Client: Which surface of the target does the binder cover?

Consultant: The target is a thermonuclease family protein from Sphingomonadaceae, possibly just one domain of it. The helical minibinder lies across short helices and loops near its C-terminal end, where hydrophobic side chains sit among charged ones. All structures and binding effects here are computed, with none measured in a laboratory.

Client: The target sequence is: MSSCHAIDGDTLRCGEERIRLVGIDAPELPGHCRPGRMCAPGDPYAATSGLSDMVRSTMPIQRYGVDKYGRTIAALEGTQGDLSCAQLRDGNAIYKPQWDDRLHVARTCPGAMKV

The starting binder is: GEEDDEDEDEDDEEEDAEAMVAKFTKNMTAEEIVEIFQEMIKHADYFSKEVLKIFLIIIKLIIKKIAKSGDAAALKKFKKIVKYLEKQLKKLQ

Predicted starting complex, target first:
Amino acid sequence: MSSCHAIDGDTLRCGEERIRLVGIDAPELPGHCRPGRMCAPGDPYAATSGLSDMVRSTMPIQRYGVDKYGRTIAALEGTQGDLSCAQLRDGNAIYKPQWDDRLHVARTCPGAMKV
Amino acid sequence: GEEDDEDEDEDDEEEDAEAMVAKFTKNMTAEEIVEIFQEMIKHADYFSKEVLKIFLIIIKLIIKKIAKSGDAAALKKFKKIVKYLEKQLKKLQ
Repeated sequence: MSSCHAIDGDTLRCGEERIRLVGIDAPELPGHCRPGRMCAPGDPYAATSGLSDMVRSTMPIQRYGVDKYGRTIAALEGTQGDLSCAQLRDGNAIYKPQWDDRLHVARTCPGAMKV
Repeated sequence: GEEDDEDEDEDDEEEDAEAMVAKFTKNMTAEEIVEIFQEMIKHADYFSKEVLKIFLIIIKLIIKKIAKSGDAAALKKFKKIVKYLEKQLKKLQ
């Protein structure tokens, strides 16, 4: 996967494809966390910058499908390994079991899910 | 380009869990799914209360689906996993 840049802390644009990182939810902009939703705490700009810093020119990808917004749900491997796992370890996202296709995150970095 | 409103993701826990379960049961046998969740529960000490609740939703949906297929061995194993996670959830309440 090439030509990627971070859109926010859990989403990248790679050419014309939008990639939603599997199993995680990054902090929302102010006012975008819906009532009753479990939203990730933290700074959305710091989470986006953290993801951007780990993007490589070419990244291995595992695709799991397309969500209802047209984004490809996937795992990508960046400079610090799996991007979902790295965002969890850095405190830039929270774990969402219902978005963890085939338990990719839980199997790859079980210790990172506590954050 | 649109405005970046990916942060408008709807977190309908039950609807998302149903979609996840459909993908699991389409691509894997009941035994394969049991093995994945048996490995996952070894890490239950890392799970928050919210994560435990969502995993219980997911596993109960799997149980409902495999009960229709008549795989009694897998059903028994998933019911044990539910009991274990319910115990872990009680510890956090």

How do they meet?

Consultant: Binder Met20, Ile36, Phe37, Met40 and Phe55 gather around target Leu103, while the binder's third helix covers target Tyr95, Pro97 and Gln98. The binder's acidic N-terminal tail reaches toward basic target residues.

Client: The first mutant has Asp9 to Glu, Lys23 to Gln and Tyr46 to Leu. On the target, Asp9 contacts Arg37 and Arg71, Lys23 pairs with Asp101, and Tyr46 rests on Gly111 and Lys114. What happens?

Consultant: Predicted binding is about the same, so the starting design stays. In a shifted pose, Glu9 keeps the old contacts and hydrogen-bonds through the backbone to target Tyr69, but nears the like charge of target Glu28. Gln23 loses the salt bridge, and Leu46 meets target Pro110. Gains and losses may cancel.

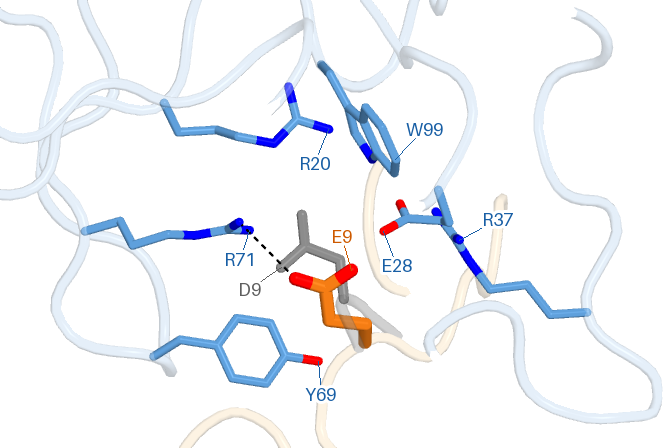
Asp9 to Glu near target Glu28, Arg37, Tyr69 and Arg71, with the old side chain gray, the new one orange and target residues blue. In every panel, a dashed line is a polar contact in that particular model; some don't hold up in repeat predictions, and the text doesn't count them.

Client: What about Glu8 to Ile, Asp9 to Arg and Met20 to Tyr? Glu8 only grazes target Tyr69, Asp9 has its salt bridge to target Arg71, and Met20 lies against target Gln98 and Leu103.

Consultant: This mutant comes out behind in the prediction. Ile8 and Arg9 settle by target His32, Tyr20 trades target Leu103 for Asp100, and binder Asp16 loses target Trp99. Giving up both a salt bridge and hydrophobic packing could explain it.

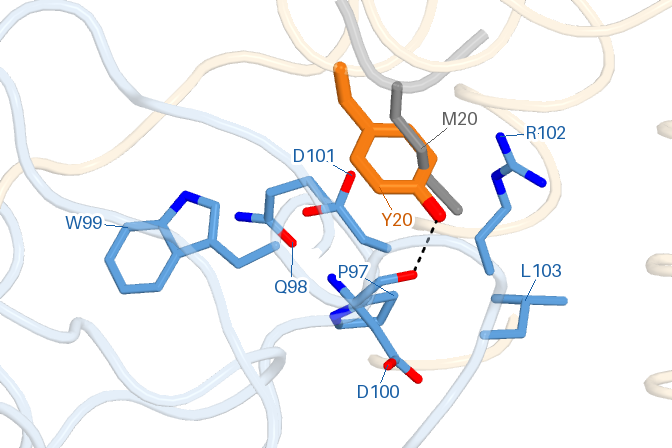
Met20 to Tyr beside target Gln98, Asp100 and Leu103.

Client: And Met28 to Phe with Ser48 to Asn? Both are loop residues without a steady target contact.

Consultant: Predicted binding is stronger, making this the best design so far. The pose shifts, Phe28 packs against target Arg102, and Asn48 just brushes target Val115. An aromatic ring suits arginine's flat, charged end, a plausible reason, though neither substitution is tested alone.

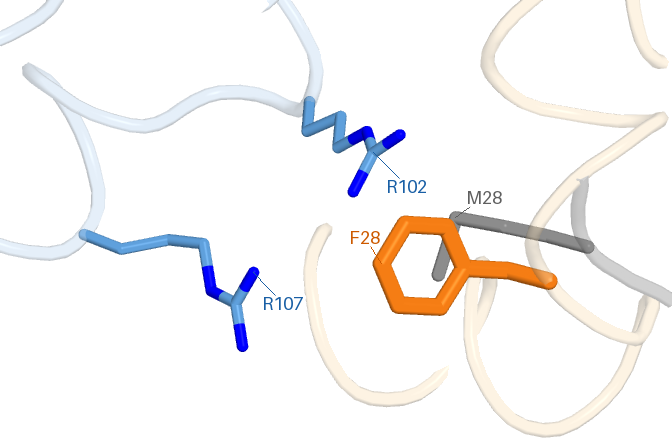
Met28 to Phe with target Arg102 and Arg107.

Client: From there, take Phe37 to Trp, Tyr46 to Arg and Phe55 to Gln. Their target partners are Leu103 for Phe37, Lys114 for Tyr46, and Tyr95, Pro97 and Leu103 for Phe55.

Consultant: That is a large predicted loss, with no reliable placement of the binder from which to read contacts. Tryptophan may crowd the interface, arginine may repel target Lys114, and glutamine is a polar replacement in a hydrophobic patch. Any of these could contribute.

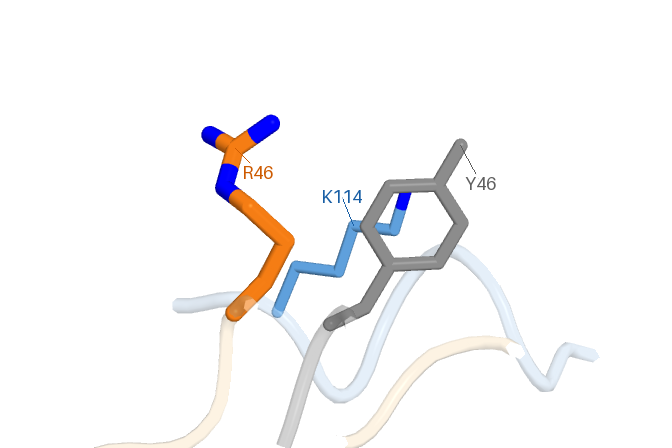
Tyr46 to Arg with target Lys114.

Client: How do Asp7 to Tyr, Met20 to His and Ile54 to Thr fare? Asp7 skims target Arg34 and Tyr69, Met20 touches target Leu103, and Ile54 covers target Pro97 and Gln98.

Consultant: The mutant is far less likely to bind, by the model. Tyr7 finds no steady partner, and His20 leaves target Leu103 to hydrogen-bond with the backbone of Pro97 and Asp100. Thr54 keeps its neighbors but offers less nonpolar surface. The new hydrogen bonds seem not to repay the lost hydrophobic cover.

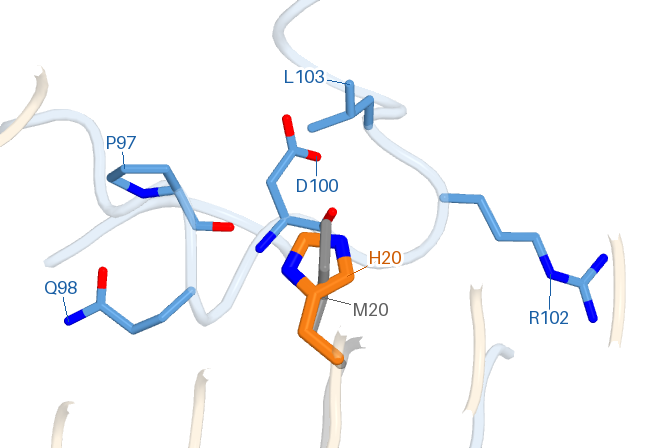
Met20 to His near target Pro97, Asp100 and Leu103.

Client: Suppose we combine Val51 to Trp and Phe55 to Val. Both residues sit on target Tyr95 and Pro97, and Phe55 also reaches target Leu103.

Consultant: Predicted binding is much weaker, and no dependable pose emerges. Both replacements are hydrophobic, so shape probably matters: extra bulk at one helical turn need not fill a hole left at the next.

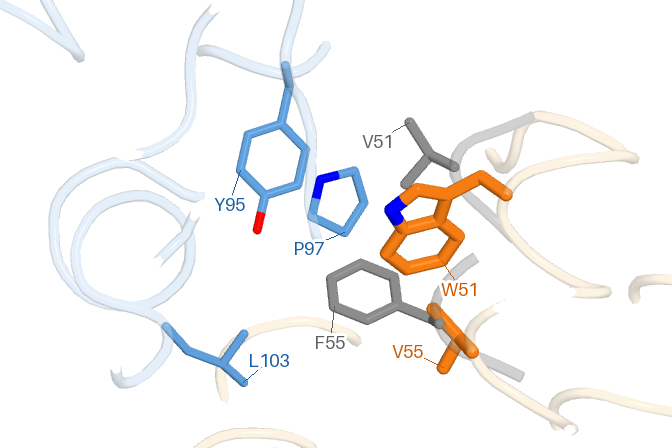
Val51 to Trp and Phe55 to Val, laid onto the earlier pose, with target Tyr95, Pro97 and Leu103.

Client: What of Asn48 to Tyr alone? Asn48 has only a glancing contact with target Val115.

Consultant: It is predicted to diminish binding sharply. Tyr48 does pack against target Val115, so the contacts don't explain the loss. Perhaps this binder loop accommodates a small polar residue better than a bulky ring.

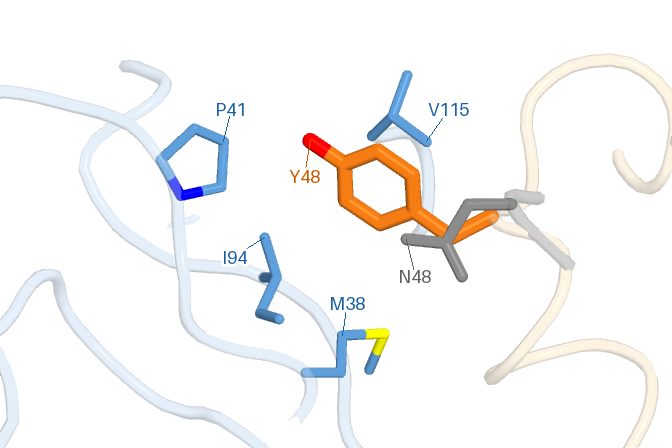
Asn48 to Tyr, with the old binder laid onto the new pose, near target Met38, Ile94 and Val115.

Client: And Asp7 to Pro, in the tail, where the aspartate hardly meets target Arg34 and Tyr69?

Consultant: The prediction is essentially unchanged, and the substitution is not kept. Pro7 rests against target Tyr69, but a small contact from a probably mobile tail may be worth little.

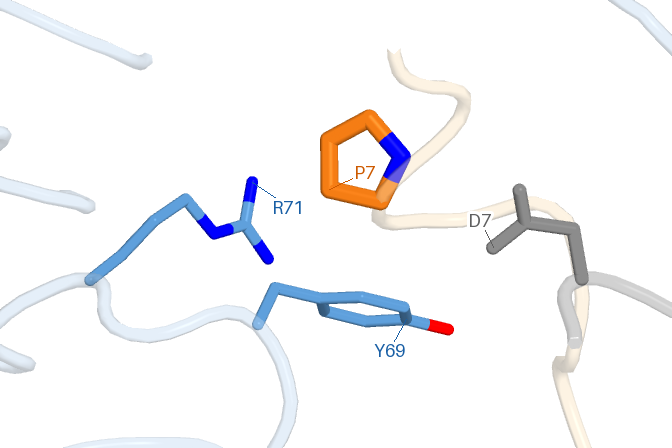
Asp7 to Pro, with the old binder laid onto the new pose, beside target Tyr69 and Arg71.

Client: Then there is Ile58 to Gln. The isoleucine, in the third helix, lies against target Pro97.

Consultant: The mutant falls far behind in the prediction and has no trustworthy pose. With just one substitution, the loss belongs to this position. A polar amide probably covers the proline ring poorly and may also unsettle the binder's own packing.

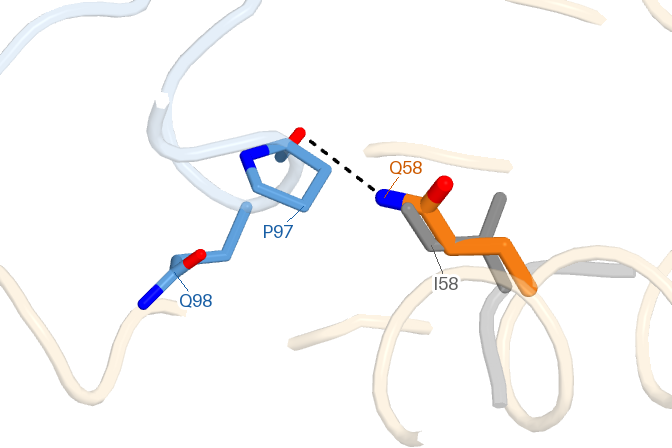
Ile58 to Gln with target Pro97 and Gln98.

Client: What about Asp16 to Met, Met20 to Phe and Phe24 to Leu, all in the first helix? On the target, Asp16 touches Gln98 and hydrogen-bonds to Trp99, Met20 touches Leu103, and Phe24 touches Arg102 and Leu103.

Consultant: Together they give a large predicted loss. All three keep their packing partners, and Phe20 adds target Asp100, but Met16 lacks the hydrogen bond to target Trp99. Binder Phe55 also loses target Leu103, while binder Asn27 and Met40 gain contacts. The missing hydrogen bond is one suspect, though nothing isolates it.

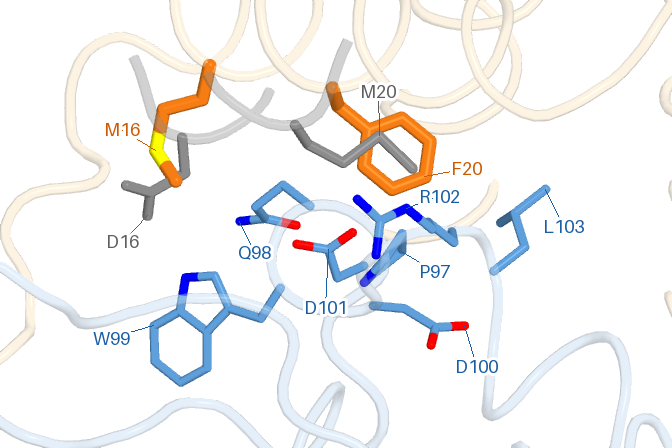
Met20 to Phe and Asp16 to Met with target Gln98, Trp99, Asp100 and Leu103.

Client: Consider Glu8 to Arg, Met20 to Glu and Ile54 to Ala. Glu8 has no steady partner, Met20 contacts target Leu103, and Ile54 contacts target Pro97 and Gln98.

Consultant: By the model, binding becomes much less likely, and the binder finds no convincing position. Glutamate would put a charge beside the target's leucine, and alanine would leave its proline less covered. Either could be costly.

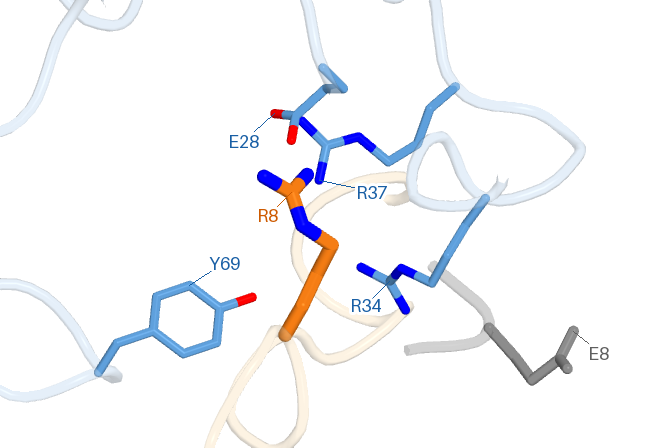
Glu8 to Arg, laid onto the earlier pose, near target Glu28, Arg34, Arg37 and Tyr69.

Client: Does Glu50 to Lys matter? The glutamate leans on target Met38.

Consultant: Predicted binding stays level, so it is not carried forward. Lys50 keeps only a faint contact with target Met38, and binder Asn48 gains a hydrogen bond to the backbone of target Val115. Charge seems unimportant at this spot.

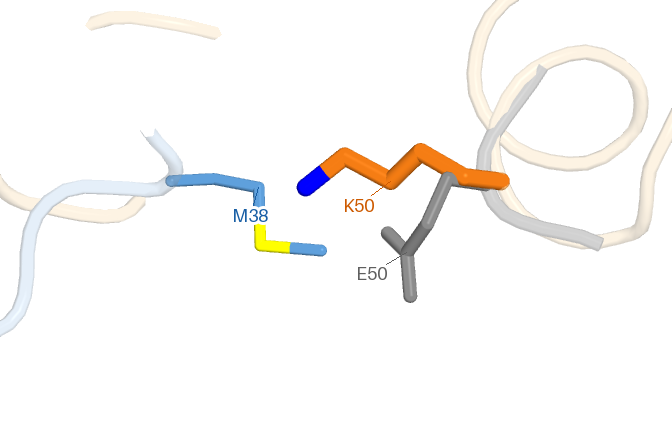
Glu50 to Lys beside target Met38.

Client: And Met40 to Ile, in the second helix? In the best design so far, Met40 only just reaches target Ala106.

Consultant: This is predicted to boost binding, and it becomes the best design so far. Ile40 packs on target Leu103 and Ala106, although binder Ile36 and Phe55 lose touch with that leucine. A branched, less flexible side chain probably fits this hydrophobic patch more snugly.

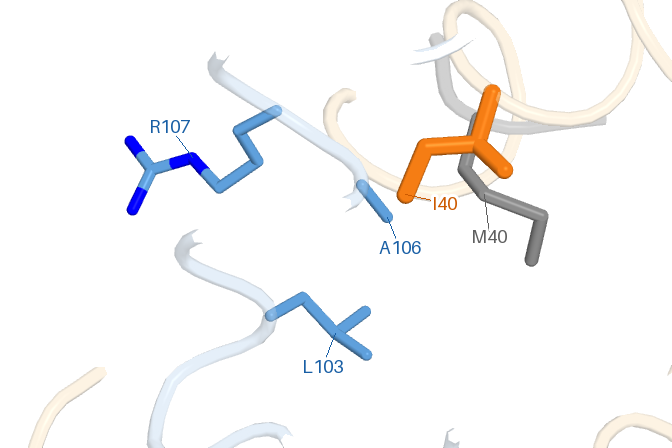
Met40 to Ile with target Leu103, Ala106 and Arg107.

Client: On that design, take Asp9 to Glu, Asp16 to Glu and Phe47 to Tyr. Asp9 contacts target Arg20, Arg37, Arg71 and Trp99 but sits near target Asp10, Asp25 and Glu28. Asp16 meets target Gln98 and Trp99, and Phe47 meets target Met113.

Consultant: The result is a predicted gain, and all three join the best design so far. Glu16 and Tyr47 preserve the old contacts, including the hydrogen bond to target Trp99. Glu9 has no steady partner, and the tail rearranges: binder Gly1 and Asp5 make backbone hydrogen bonds to target Asp8 and Tyr69, and binder Glu8 pairs with target Lys68. The new tail placement may help, but Asp9 to Glu also appeared in an earlier mutant that came out level, and no single substitution can take the credit.

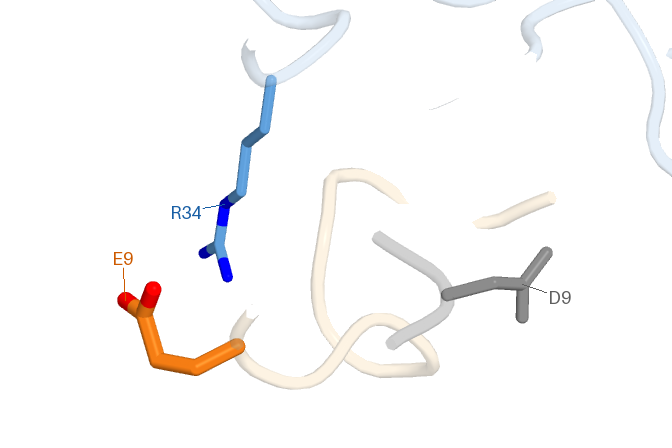
Asp9 to Glu, with the old binder laid onto the new pose, and target Arg34.

Client: What does Glu8 to Arg do alone, now that Glu8 forms a salt bridge with target Lys68?

Consultant: It makes no clear difference to predicted binding, so Glu8 stays. Arg8 packs on target Trp99, despite the like charge of target Arg71 nearby, and binder Asp7 picks up target Arg37. The tail seems able to exchange one set of contacts for another.

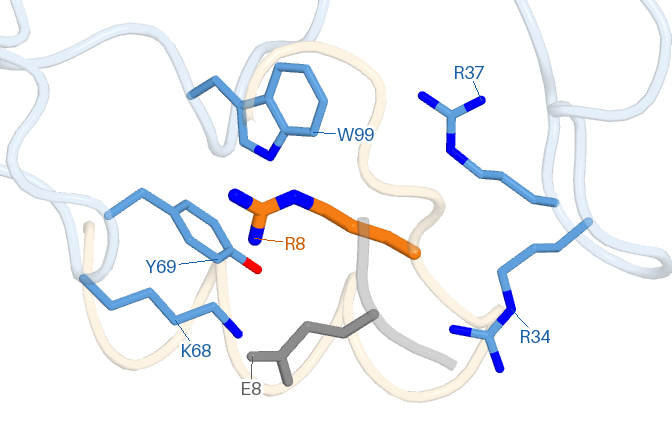
Glu8 to Arg among target Arg37, Lys68, Tyr69 and Trp99.

Client: How about Phe37 to Tyr? The ring sits against target Leu103.

Consultant: Predicted binding is far weaker. Tyr37 still touches that leucine, but binder Asp5, Glu8 and Asn27 lose their polar links to target Tyr69, Lys68 and Arg102. The local contacts don't explain so large a loss; the added hydroxyl may lack room or a partner in nonpolar surroundings.

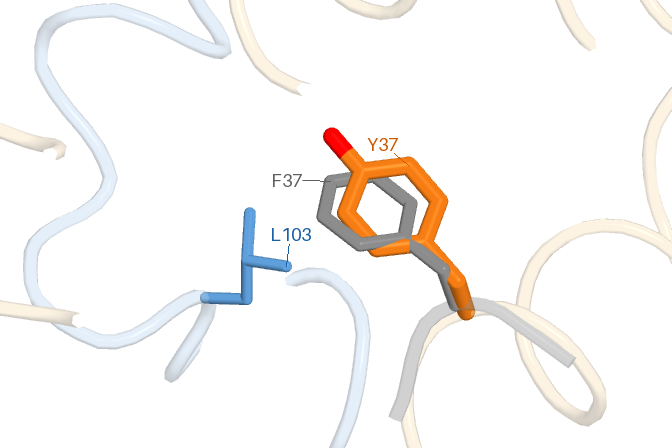
Phe37 to Tyr with target Leu103.

Client: And Glu13 to Ser, Met20 to Leu and Tyr47 to Phe? On the target, Glu13 grazes Gln98, Met20 packs on Gln98 and Leu103, and Tyr47 on Met113.

Consultant: The combination comes out behind in the prediction. Ser13 hydrogen-bonds to target Gln98 and Phe47 keeps target Met113, but Leu20 exchanges target Leu103 for Asp100. The tail loses target Lys68 and Tyr69, and binder Tyr46 loses target Pro110. Methionine's flexible reach may suit position 20, though it is never replaced alone.

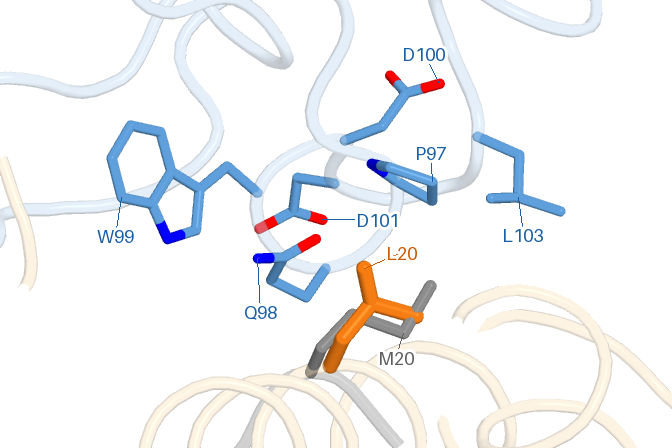
Met20 to Leu near target Gln98, Asp100 and Leu103.

Client: Which design is best overall?

Consultant: The one carrying Asp9 to Glu, Asp16 to Glu, Met28 to Phe, Met40 to Ile, Phe47 to Tyr and Ser48 to Asn. Its predicted binding is far stronger than the starting design's, and its interface is modelled with confidence.

Its sequence is: GEEDDEDEEEDDEEEEAEAMVAKFTKNFTAEEIVEIFQEIIKHADYYNKEVLKIFLIIIKLIIKKIAKSGDAAALKKFKKIVKYLEKQLKKLQ

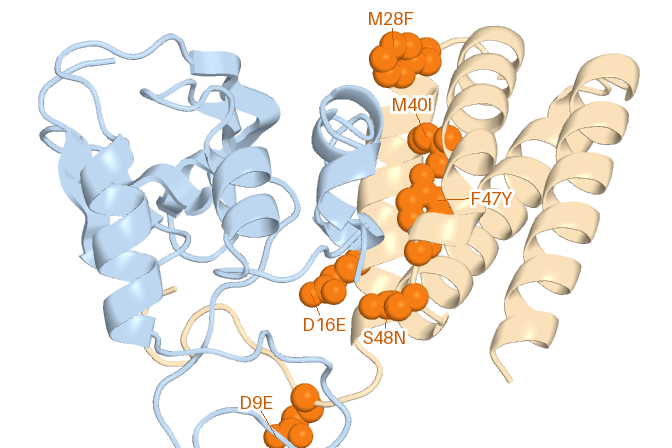
The whole final complex, with the target pale blue, the binder pale orange and side chains that differ from the start as orange spheres.

Client: So what does this target want from a binder?

Consultant: The predictions favor closely fitted hydrophobic cover of target Leu103 and Pro97. Binder Met20, Phe24, Phe37 and Ile40 surround the leucine, while Val51, Ile54, Phe55 and Ile58 cover the proline. Single substitutions give the clearest support to Phe37, Ile40 and Ile58.

Around that center, with less certainty, they favor binder Phe28 against target Arg102, an acidic residue at binder position 16 to hydrogen-bond with target Trp99, and an aromatic ring at binder position 47 on target Met113. Binder positions 7, 8 and 50 appear more tolerant.

They argue against polar side chains over the target's leucine and proline, even one added hydroxyl at binder position 37, against redistributing bulk between binder positions 51 and 55, and against tyrosine at binder position 48.